# Antibody Fv variants against a MmcQ/YjbR family protein

The target was a MmcQ/YjbR family DNA-binding protein from Microbacteriaceae.

Target sequence: MTQPSFALNSYEGLDACLLSYGRAEASYPFGPGARVYKVVGKMFALIGEPEREDETLSLTLKGPVLQNELLVRDFAAIRPGYHMNKQHWITITIDGSVADSLLEELIAESYELVFRPLPRAVRDAHES

Starting heavy and light chains, each numbered sequentially: VH: QVQLQESGPGLVKPSQTLSLTCSFSGFSLEFDTYSVGWIRQPSGKGLEWLAYIRWFGSTEYNPSLKSRLTISKDTSKNQVSLKITSVTAADTAVYFCARVLLAIFDYWGQGTLVTVSS VL: DIQMTQSTSSLSASVGDRVTITCRASQRIGNSLAWYQQKPGKAVKLLIYYTNNLQSGVPSRFSGSGSGTDYTLTISSLQQEDFATYFCQQSYKYVLTFGQGTKLEIK

Modelled complex:
């Protein structure tokens, strides 16, 4: 599996990274400003695009409950996900304070948490 | 309680492949969301990160060594293995395995010495 | 790659002293800094993660601080069991890298 290096504290790097995941598709089901990334119809990431000059890019991801609690506690830039199950989702302000290596870990983990529980027939279909 | 233990050959000849195994308990790569990684320390020197493998099988390698490293896991046995090909004296070190959470090494084994010598 | 520098390789101190060990990153790493303790013949022990969070089971005399490129580990009242080598580690960017270590010795 090839894993290109991305500059994840940027919109362009995040978008490219998220789309590099198998069968990942992006759309705007809630209208402009929230770019949603899905695998087989299930959301694994959301980019909150800034609408004002003083707003910062955000990234919403699924994660394990205990890990999410630690992240929210220990990072000012990380908060429980808006309009999501707050235990299973976090929203990260992309301001450089959360390291690229950590973002890469959280993205990969979000994708796997969404993809792995899918039925085997669904998971195997994307390999052909 | 979390425990990790390294096992290895002790002595390896130059140009051969070094194989290491990490056996761990107190967590699972099947049911828990951790990674396991390898760090080495040449005598009297600093620590060098080598690789880690995530619970879902994805890997990260130190790019300076990537062409010679292979990390793999056997989830059912609670084991993670590292292979280093084409070893030289520069690969002589104490090798540690460690549990990884959020790119931090929170529990370590006690280390195993590997010497590369003719 | 991000280089981590511990400018002091060896530091002498007495039991009861307040000890500060420093670590400098070659670029900004935010809060992505951990501290480890290494004693001969024992497993390495995580002390501090993400700059200032104390790992479970680590005595409260240990603390961490810093930002940007400059970070410190402080032992508020040194105990005999604290004589060891201390390493910092950045987790901001791959390759994950460690400082060279600071050996804390009895005076």
């Amino acid at each position: 599996m090839t894993q290109p290096s991305f500059a994840l504290n940027s919109y362009e790097g995040l978008d490219a990274c998220l789309l590099s995941y198998g069968r990942a598709e992006a759309s705007y089901p809630f209208g402009p400003g929230a770019r949603v990334y899905k695998v087989v119809g299930k959301m694994f990431a959301l980019i909150g695009e800034p609408e004002r000059e003083d707003e910062t890019l955000s990234l919403t991801l699924k994660g394990p409950v205990l890990q999410n609690e630690l992240l929210v506690r220990d990072f000012a830039a990380i908060r429980p996900g808006y309009h999501m199950n707050k235990q299973h989702w976090i929203t990260i302000t992309i301001d450089g304070s959360v390291a690229d290596s950590l973002l890469e870990e959280l993205i990969a983990e979000s994708y796997e948490l969404v993809f792995r529980p899918l039925p085997r027939a669904v998971r195997d279909a994307h390999e052909s | 309680q979390v425990q990790l233990q390294e096992s290895g050959p002790g002595l390896v000849k130059p140009s051969q492949t070094l194989s290491l195994t990490c056996s761990f308990s107190g967590f699972s790569l099947e049911f828990d969301t951790y990674s396991v990684g390898w760090i080495r320390q040449p005598s009297g020197k600093g620590l060098e990160w080598l690789a880690y493998i995530r619970w879902f099988g994805s890997t990260e390698y130190n790019p300076s060594l990537k062409s010679r490293l292979t990390i793999s896991k056997d989830t059912s046995k609670n084991q993670v293995s590292l292979k280093i090909t084409s070893v030289t004296a520069a690969d002589t070190a104490v090798y540690f395995c460690a549990r990884v959470l959020l790119a931090i090494f929170d529990y370590w084994g006690q280390g195993t010495l590997v010497t590369v010598s003719s | 790659d991000i280089q981590m520098t511990q400018s002091t390789s060896s530091l002498s101190a007495s039991v009861g002293d307040r000890v500060t060990i420093t670590c400098r990153a070659s670029q900004r790493i935010g809060n992505s800094l951990a501290w480890y303790q290494q004693k001969p013949g024992k497993a390495v022990k995580l002390l501090i993660y993400y700059t200032n969070n104390l790992q479970s089971g680590v005595p409260s005399r240990f603390s961490g601080s810093g930002s940007g490129t400059d970070y410190t580990l402080t032992i508020s009242s040194l105990q005999q069991e604290d004589f060891a080598t201390y390493f910092c580690q950045q987790s901001y960017k791959y390759v994950l890298t460690f400082g060279q270590g600071t050996k804390l010795e009895i005076k």

All structures and effects on binding described here were predicted by computer, and none was measured in a laboratory.

## Heavy-chain loops H1 and H2

Swapping heavy phenylalanine 56 to lysine, in CDR-H2, reduced predicted binding relative to the starting design, which served as the template until a mutant outperformed it. An aromatic ring gave way to a flexible, positively charged chain. Neither design could be placed reliably on the target, so no contact explained the difference.

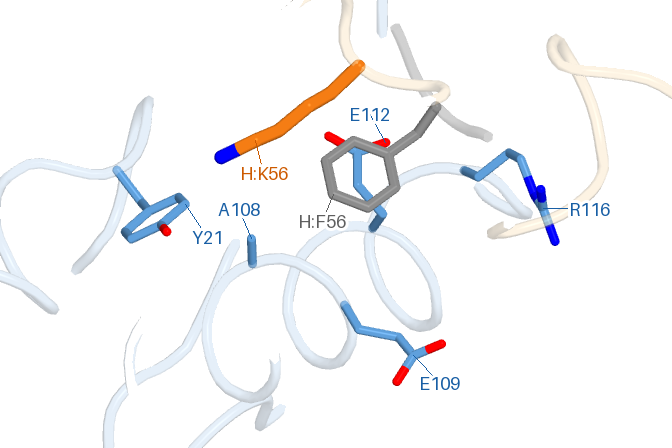
Heavy phenylalanine 56 to lysine, with the old side chain in gray, the new one in orange, and target Tyr21, Ala108, Glu109, Glu112 and Arg116 in blue. These views use one predicted model apiece and draw its polar contacts as dashes; the description keeps to bonds found in a majority of the models.

A mutant combining heavy arginine 54 to glycine with heavy glutamate 60 to valine underperformed the template in silico. Both swaps removed a charge from CDR-H2, and glycine may also have loosened the loop. The binding geometry was uncertain before and after, and the effects of the two swaps could not be separated.

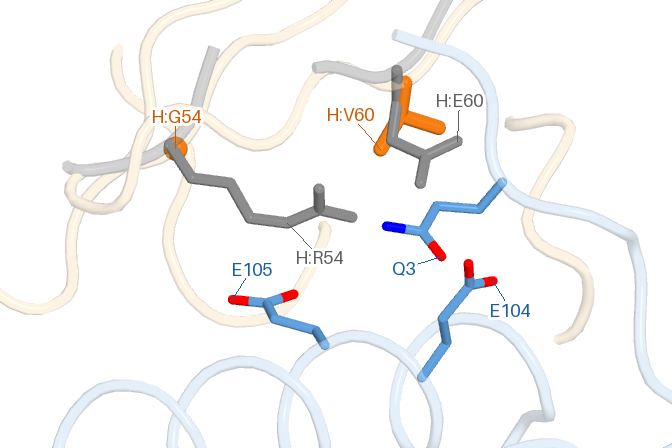
Heavy arginine 54 to glycine and glutamate 60 to valine, with target Gln3, Glu104 and Glu105.

Changing heavy threonine 33 to lysine, in CDR-H1, improved predicted binding. Where the template had lacked a well-defined position on the target, this mutant had one, with heavy Lys33 lying against target Pro64 and Leu113. Both partners are nonpolar, which suggested that lysine's long hydrocarbon stem reached a surface that the short, branched threonine could not. This mutant became the template.

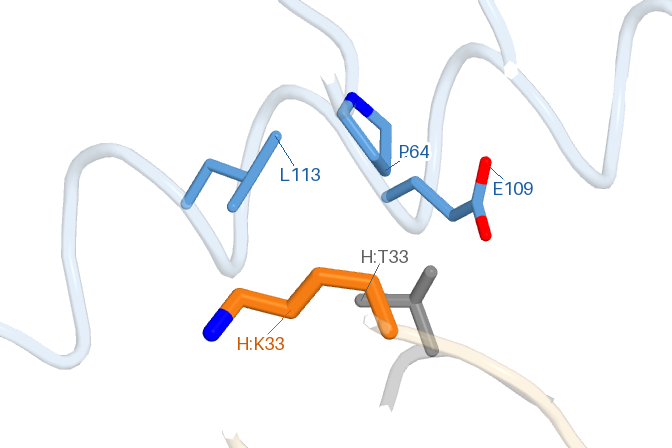
Heavy threonine 33 to lysine, with target Pro64, Glu109 and Leu113.

## Along the target helix from Ser101 to Arg116

With heavy phenylalanine 56 swapped to methionine, predicted binding was sharply reduced. In the template, the ring rested on target Ala108, Glu109 and Glu112, whereas the mutant could not be positioned with confidence. Methionine is hydrophobic too, so the site appeared to favor a flat, rigid surface over the small alanine and the glutamate stems.

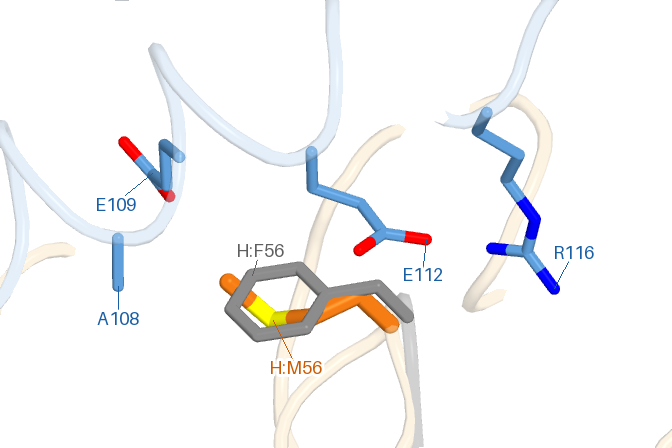
Heavy phenylalanine 56 to methionine, with target Ala108, Glu109, Glu112 and Arg116.

Heavy tyrosine 52 to aspartate, paired with light serine 91 to threonine, greatly reduced predicted binding. Heavy Tyr52 in CDR-H2 had hydrogen-bonded to target Glu105, and light Ser91 in CDR-L3 had made a backbone hydrogen bond to target Ser101. The mutant gave no dependable complex. Repulsion between the new aspartate and target Glu105 was a plausible cause, although threonine's extra methyl group could also have disturbed the light-chain loop.

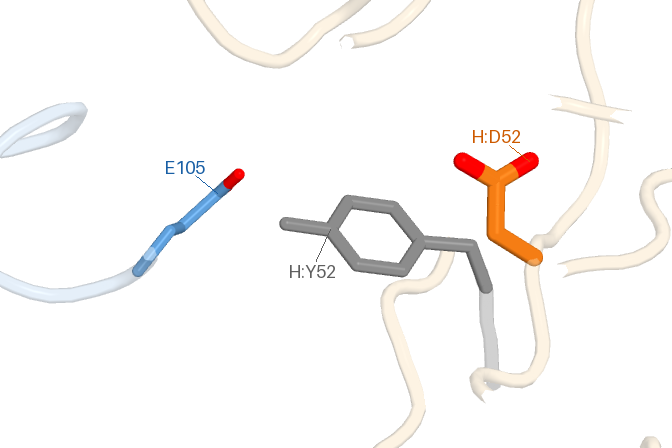
Heavy tyrosine 52 to aspartate, with target Glu105.

The mutant carrying heavy phenylalanine 56 to glutamate underperformed by a wide margin in silico. It gave up the ring that had covered target Ala108, Glu109 and Glu112, and its placement became uncertain. A negative charge probably suited this acidic patch poorly, but the methionine result suggested that losing the ring was costly in itself.

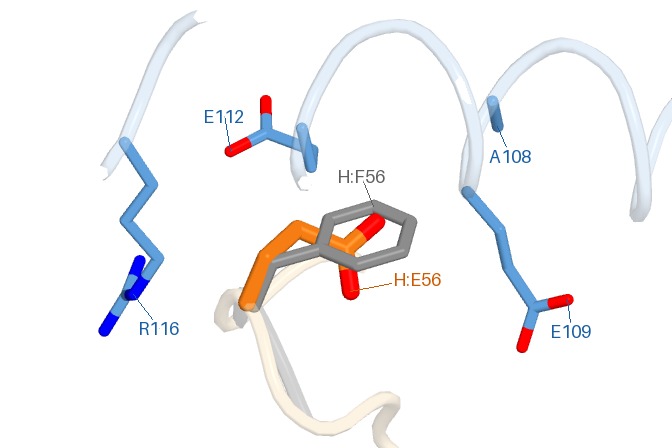
Heavy phenylalanine 56 to glutamate, overlaid on the template's pose, with target Ala108, Glu109, Glu112 and Arg116.

At the neighboring CDR-H2 position, heavy tryptophan 55 to aspartate strongly reduced predicted binding. The indole had lain against target Glu112, Leu113 and Arg116, and no reliable arrangement emerged without it. Aspartate could in principle pair with the arginine, but it offered little surface to cover the leucine or the stems of the charged residues.

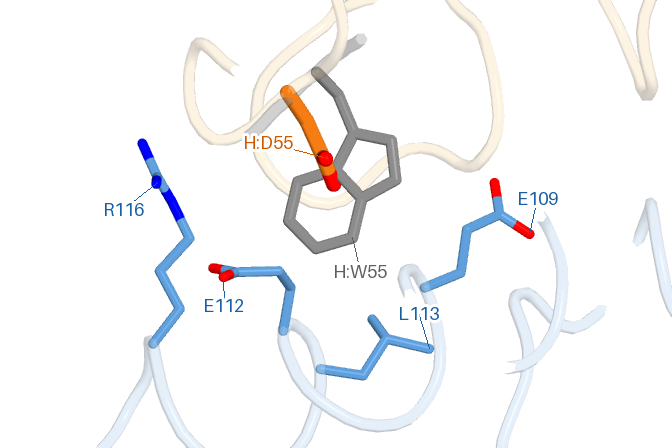
Heavy tryptophan 55 to aspartate, overlaid on the template's pose, with target Glu109, Glu112, Leu113 and Arg116.

## Loops H3 and H2 against the target helices

When heavy leucine 102 was swapped to serine in CDR-H3, predicted binding was greatly reduced. The leucine had nestled against target Gln67, Leu71 and Leu102, spanning two helical segments, while the serine mutant had no well-supported position. A small hydroxyl side chain presumably left this largely hydrophobic patch unfilled.

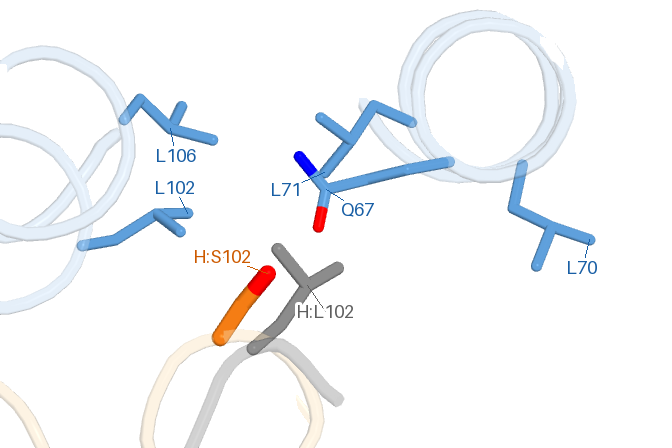
Heavy leucine 102 to serine, with target Gln67, Leu70, Leu71, Leu102 and Leu106.

Heavy tryptophan 55 to tyrosine gave a mutant that substantially underperformed in silico. The template's packing against target Glu112, Leu113 and Arg116 gave way to an uncertain complex, even though the residue remained aromatic. Taken with the aspartate result, this pointed to a need for the size and shape of tryptophan's fused rings.

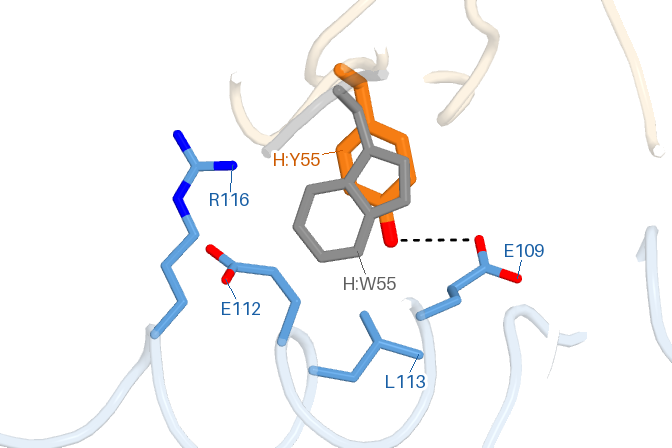
Heavy tryptophan 55 to tyrosine, with target Glu109, Glu112, Leu113 and Arg116.

In CDR-H3, swapping heavy leucine 101 to histidine left predicted binding much reduced. The leucine had leaned on target Gln67, and the mutant could not be docked reliably. That modest contact did not readily explain so large a loss. The leucine may also have supported the loop's shape in a way that a polar ring could not.

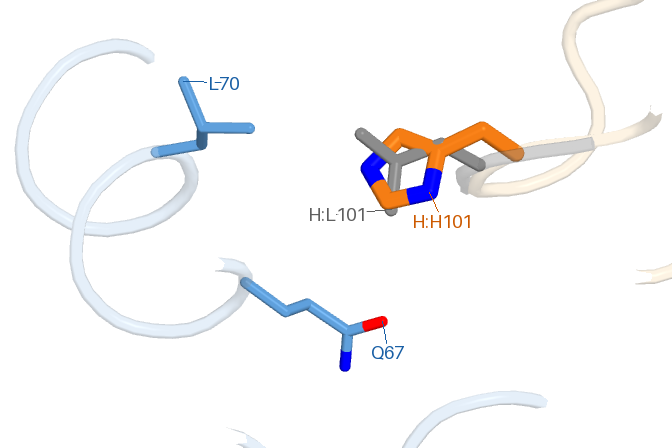
Heavy leucine 101 to histidine, with target Gln67 and Leu70.

## Around target Glu105 and Arg116

Light tyrosine 94 to phenylalanine, in CDR-L3, reduced predicted binding. The tyrosine had formed a hydrogen bond with target Glu105, while the mutant's contacts could not be assigned with confidence. Because the swap removed only the hydroxyl, it suggested that a hydrogen-bond donor facing this carboxylate was useful.

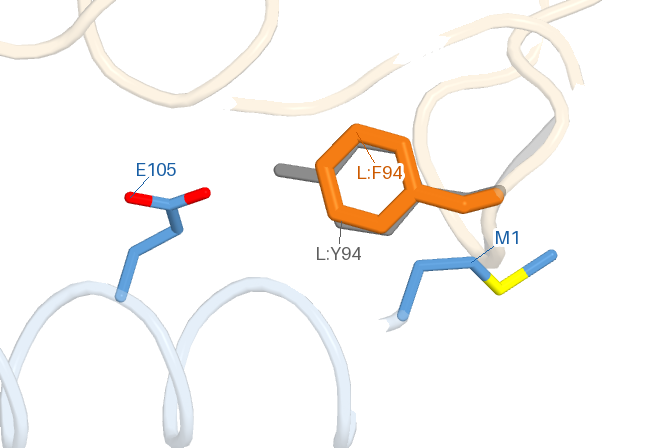
Light tyrosine 94 to phenylalanine, with target Met1 and Glu105.

After heavy glutamate 30 was changed to proline in CDR-H1, the mutant underperformed severely in silico. The glutamate had formed a salt bridge with target Arg116, and the proline version found no convincing fit. Besides removing the charge, proline restricts the backbone and lacks an amide hydrogen, so a distorted loop may have been responsible.

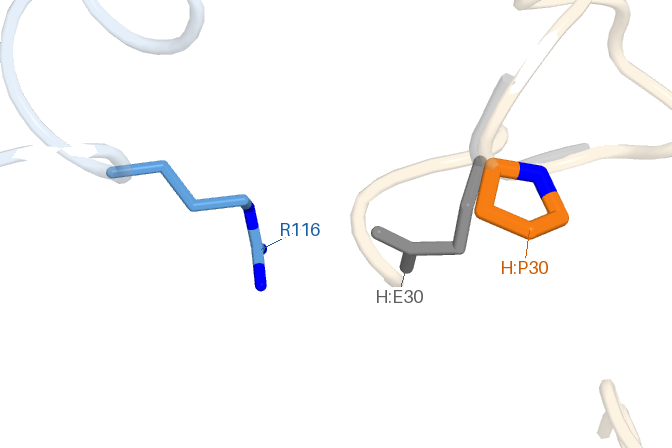
Heavy glutamate 30 to proline, with target Arg116.

Swapping heavy phenylalanine 56 to asparagine sharply reduced predicted binding. A short, polar amide replaced the ring that had rested on target Ala108, Glu109 and Glu112, and the complex was again poorly defined. Positive, negative, neutral polar and flexible hydrophobic replacements had all underperformed, consistent with a preference for aromatic packing here.

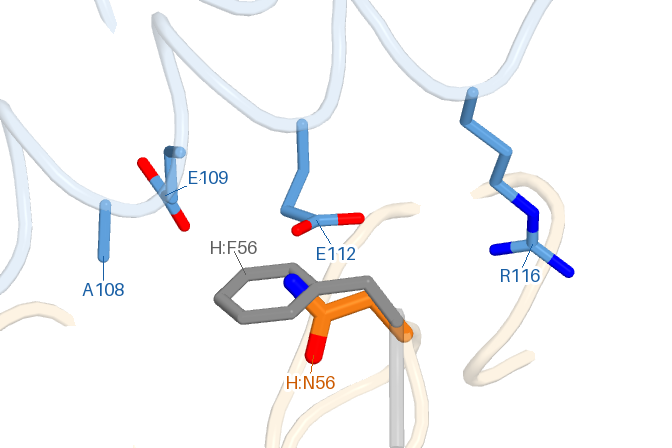
Heavy phenylalanine 56 to asparagine, with target Ala108, Glu109, Glu112 and Arg116.

## Loops L3, H1 and H3 at the ends of the helix

Swapping light lysine 93 to serine, in CDR-L3, greatly improved predicted binding. Both the old and the new residue only grazed target Ser101, so local contacts did not explain the gain. Elsewhere, heavy Glu60 no longer sat close to the like-charged target Glu105, nor heavy Lys73 to target Arg116, and heavy Tyr52 lost its hydrogen bond to target Glu105. The smaller, neutral residue may have let the antibody settle with less charge repulsion. This mutant, which retained heavy Lys33, became the template.

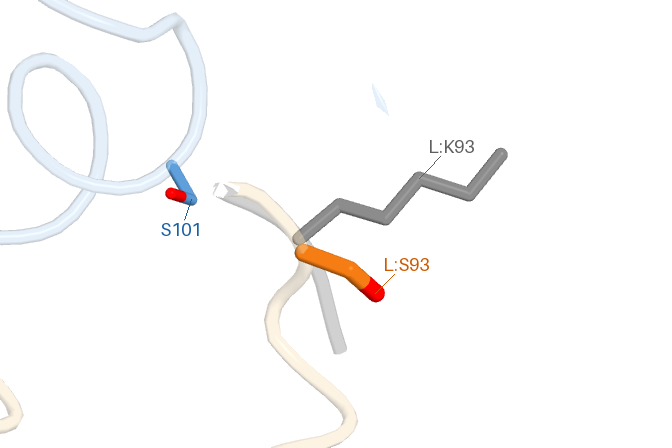
Light lysine 93 to serine, with target Ser101.

With heavy glutamate 30 swapped to aspartate, predicted binding was essentially unchanged. The shorter side chain lost the salt bridge to target Arg116 and made no lasting contact in its place. The bridge therefore seemed dispensable, which made backbone disruption the likelier reason for the proline result. The template kept its glutamate.

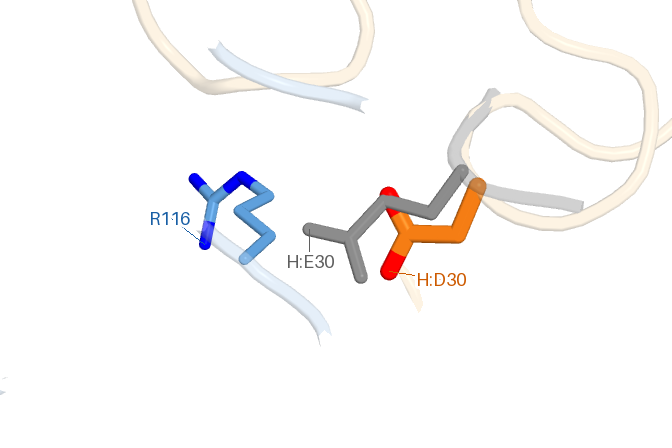
Heavy glutamate 30 to aspartate, with target Arg116.

A mutant combining heavy alanine 103 to leucine with light tyrosine 92 to serine outperformed the template in silico. In CDR-H3, the alanine had made no consistent contact, whereas leucine reached target Ser101 and Glu105. In CDR-L3, serine gave up the tyrosine's packing against target Ala99 but preserved the backbone hydrogen bond to target Ser101. Light Tyr94 also regained a hydrogen bond to target Glu105, seen in an earlier template. Added bulk on one loop may have complemented a smaller residue on the other, but neither swap was tested alone. Both were carried into the template.

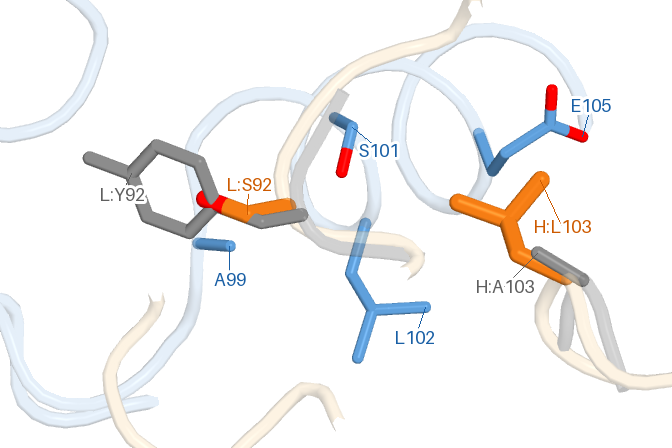
Heavy alanine 103 to leucine and light tyrosine 92 to serine, with target Ala99, Ser101, Leu102 and Glu105.

Heavy phenylalanine 31 to leucine, in CDR-H1, left predicted binding about unchanged. Neither side chain engaged the target persistently, which probably explained why a smaller hydrophobic residue was tolerated. The swap was not carried forward.

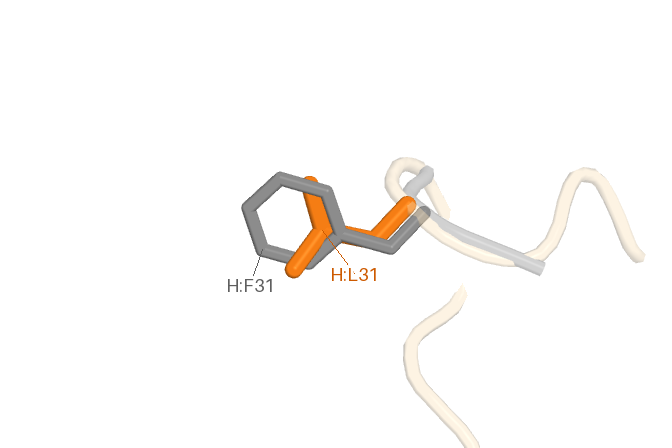
Heavy phenylalanine 31 to leucine, with no target residue near enough to be drawn.

## The interface as a whole

The best design carried heavy threonine 33 to lysine, heavy alanine 103 to leucine, light tyrosine 92 to serine and light lysine 93 to serine. It far outperformed the starting design in silico, and its interface was modelled with confidence.

Best design: VH: QVQLQESGPGLVKPSQTLSLTCSFSGFSLEFDKYSVGWIRQPSGKGLEWLAYIRWFGSTEYNPSLKSRLTISKDTSKNQVSLKITSVTAADTAVYFCARVLLLIFDYWGQGTLVTVSS VL: DIQMTQSTSSLSASVGDRVTITCRASQRIGNSLAWYQQKPGKAVKLLIYYTNNLQSGVPSRFSGSGSGTDYTLTISSLQQEDFATYFCQQSSSYVLTFGQGTKLEIK

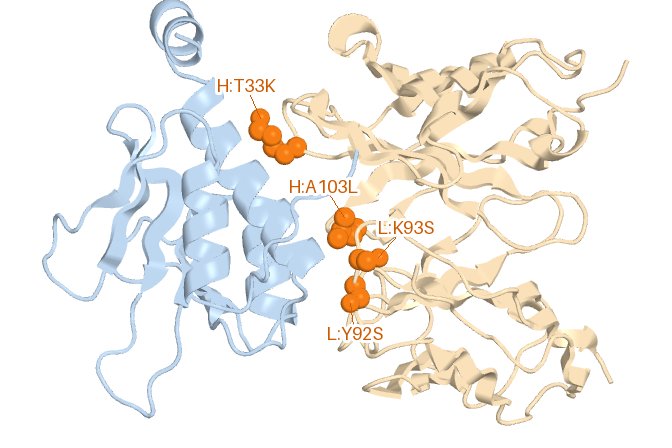
The whole final complex, with the target in pale blue, the antibody in pale orange and the side chains that differ from the start as orange spheres.

The predictions favored broad, well-fitted side chains along the target helix from Ser101 to Arg116. Heavy Trp55 and Phe56 covered the stretch from target Ala108 to Arg116, and every replacement tried reduced predicted binding, even tyrosine for the tryptophan and methionine for the phenylalanine. The long heavy Lys33 was preferred to threonine beside target Pro64 and Leu113. In CDR-H3, leucines at heavy 101 and 102 did far better than the polar residues tried, with the latter covering target Gln67, Leu71 and Leu102.

Around target Glu105, the models favored hydrogen-bond donors and a complementary charge. In the best design, heavy Tyr52 again hydrogen-bonded to it, as did light Tyr94, while heavy Arg54 supplied a salt bridge. Light Ser91 and Ser92 made backbone hydrogen bonds to target Ser101, and serine was much preferred to lysine at light 93. Heavy Leu103 and light Ser92 were supported only as a pair. Light Tyr49, Tyr50 and Asn53 met the target around Arg73, Asp74 and Phe75, but were never varied.

Heavy positions 30 and 31 tolerated conservative swaps. The predictions argued against proline at heavy 30, against losing the hydroxyl of light Tyr94, and against replacing the CDR-H2 aromatics with acidic residues opposite this glutamate-rich helix.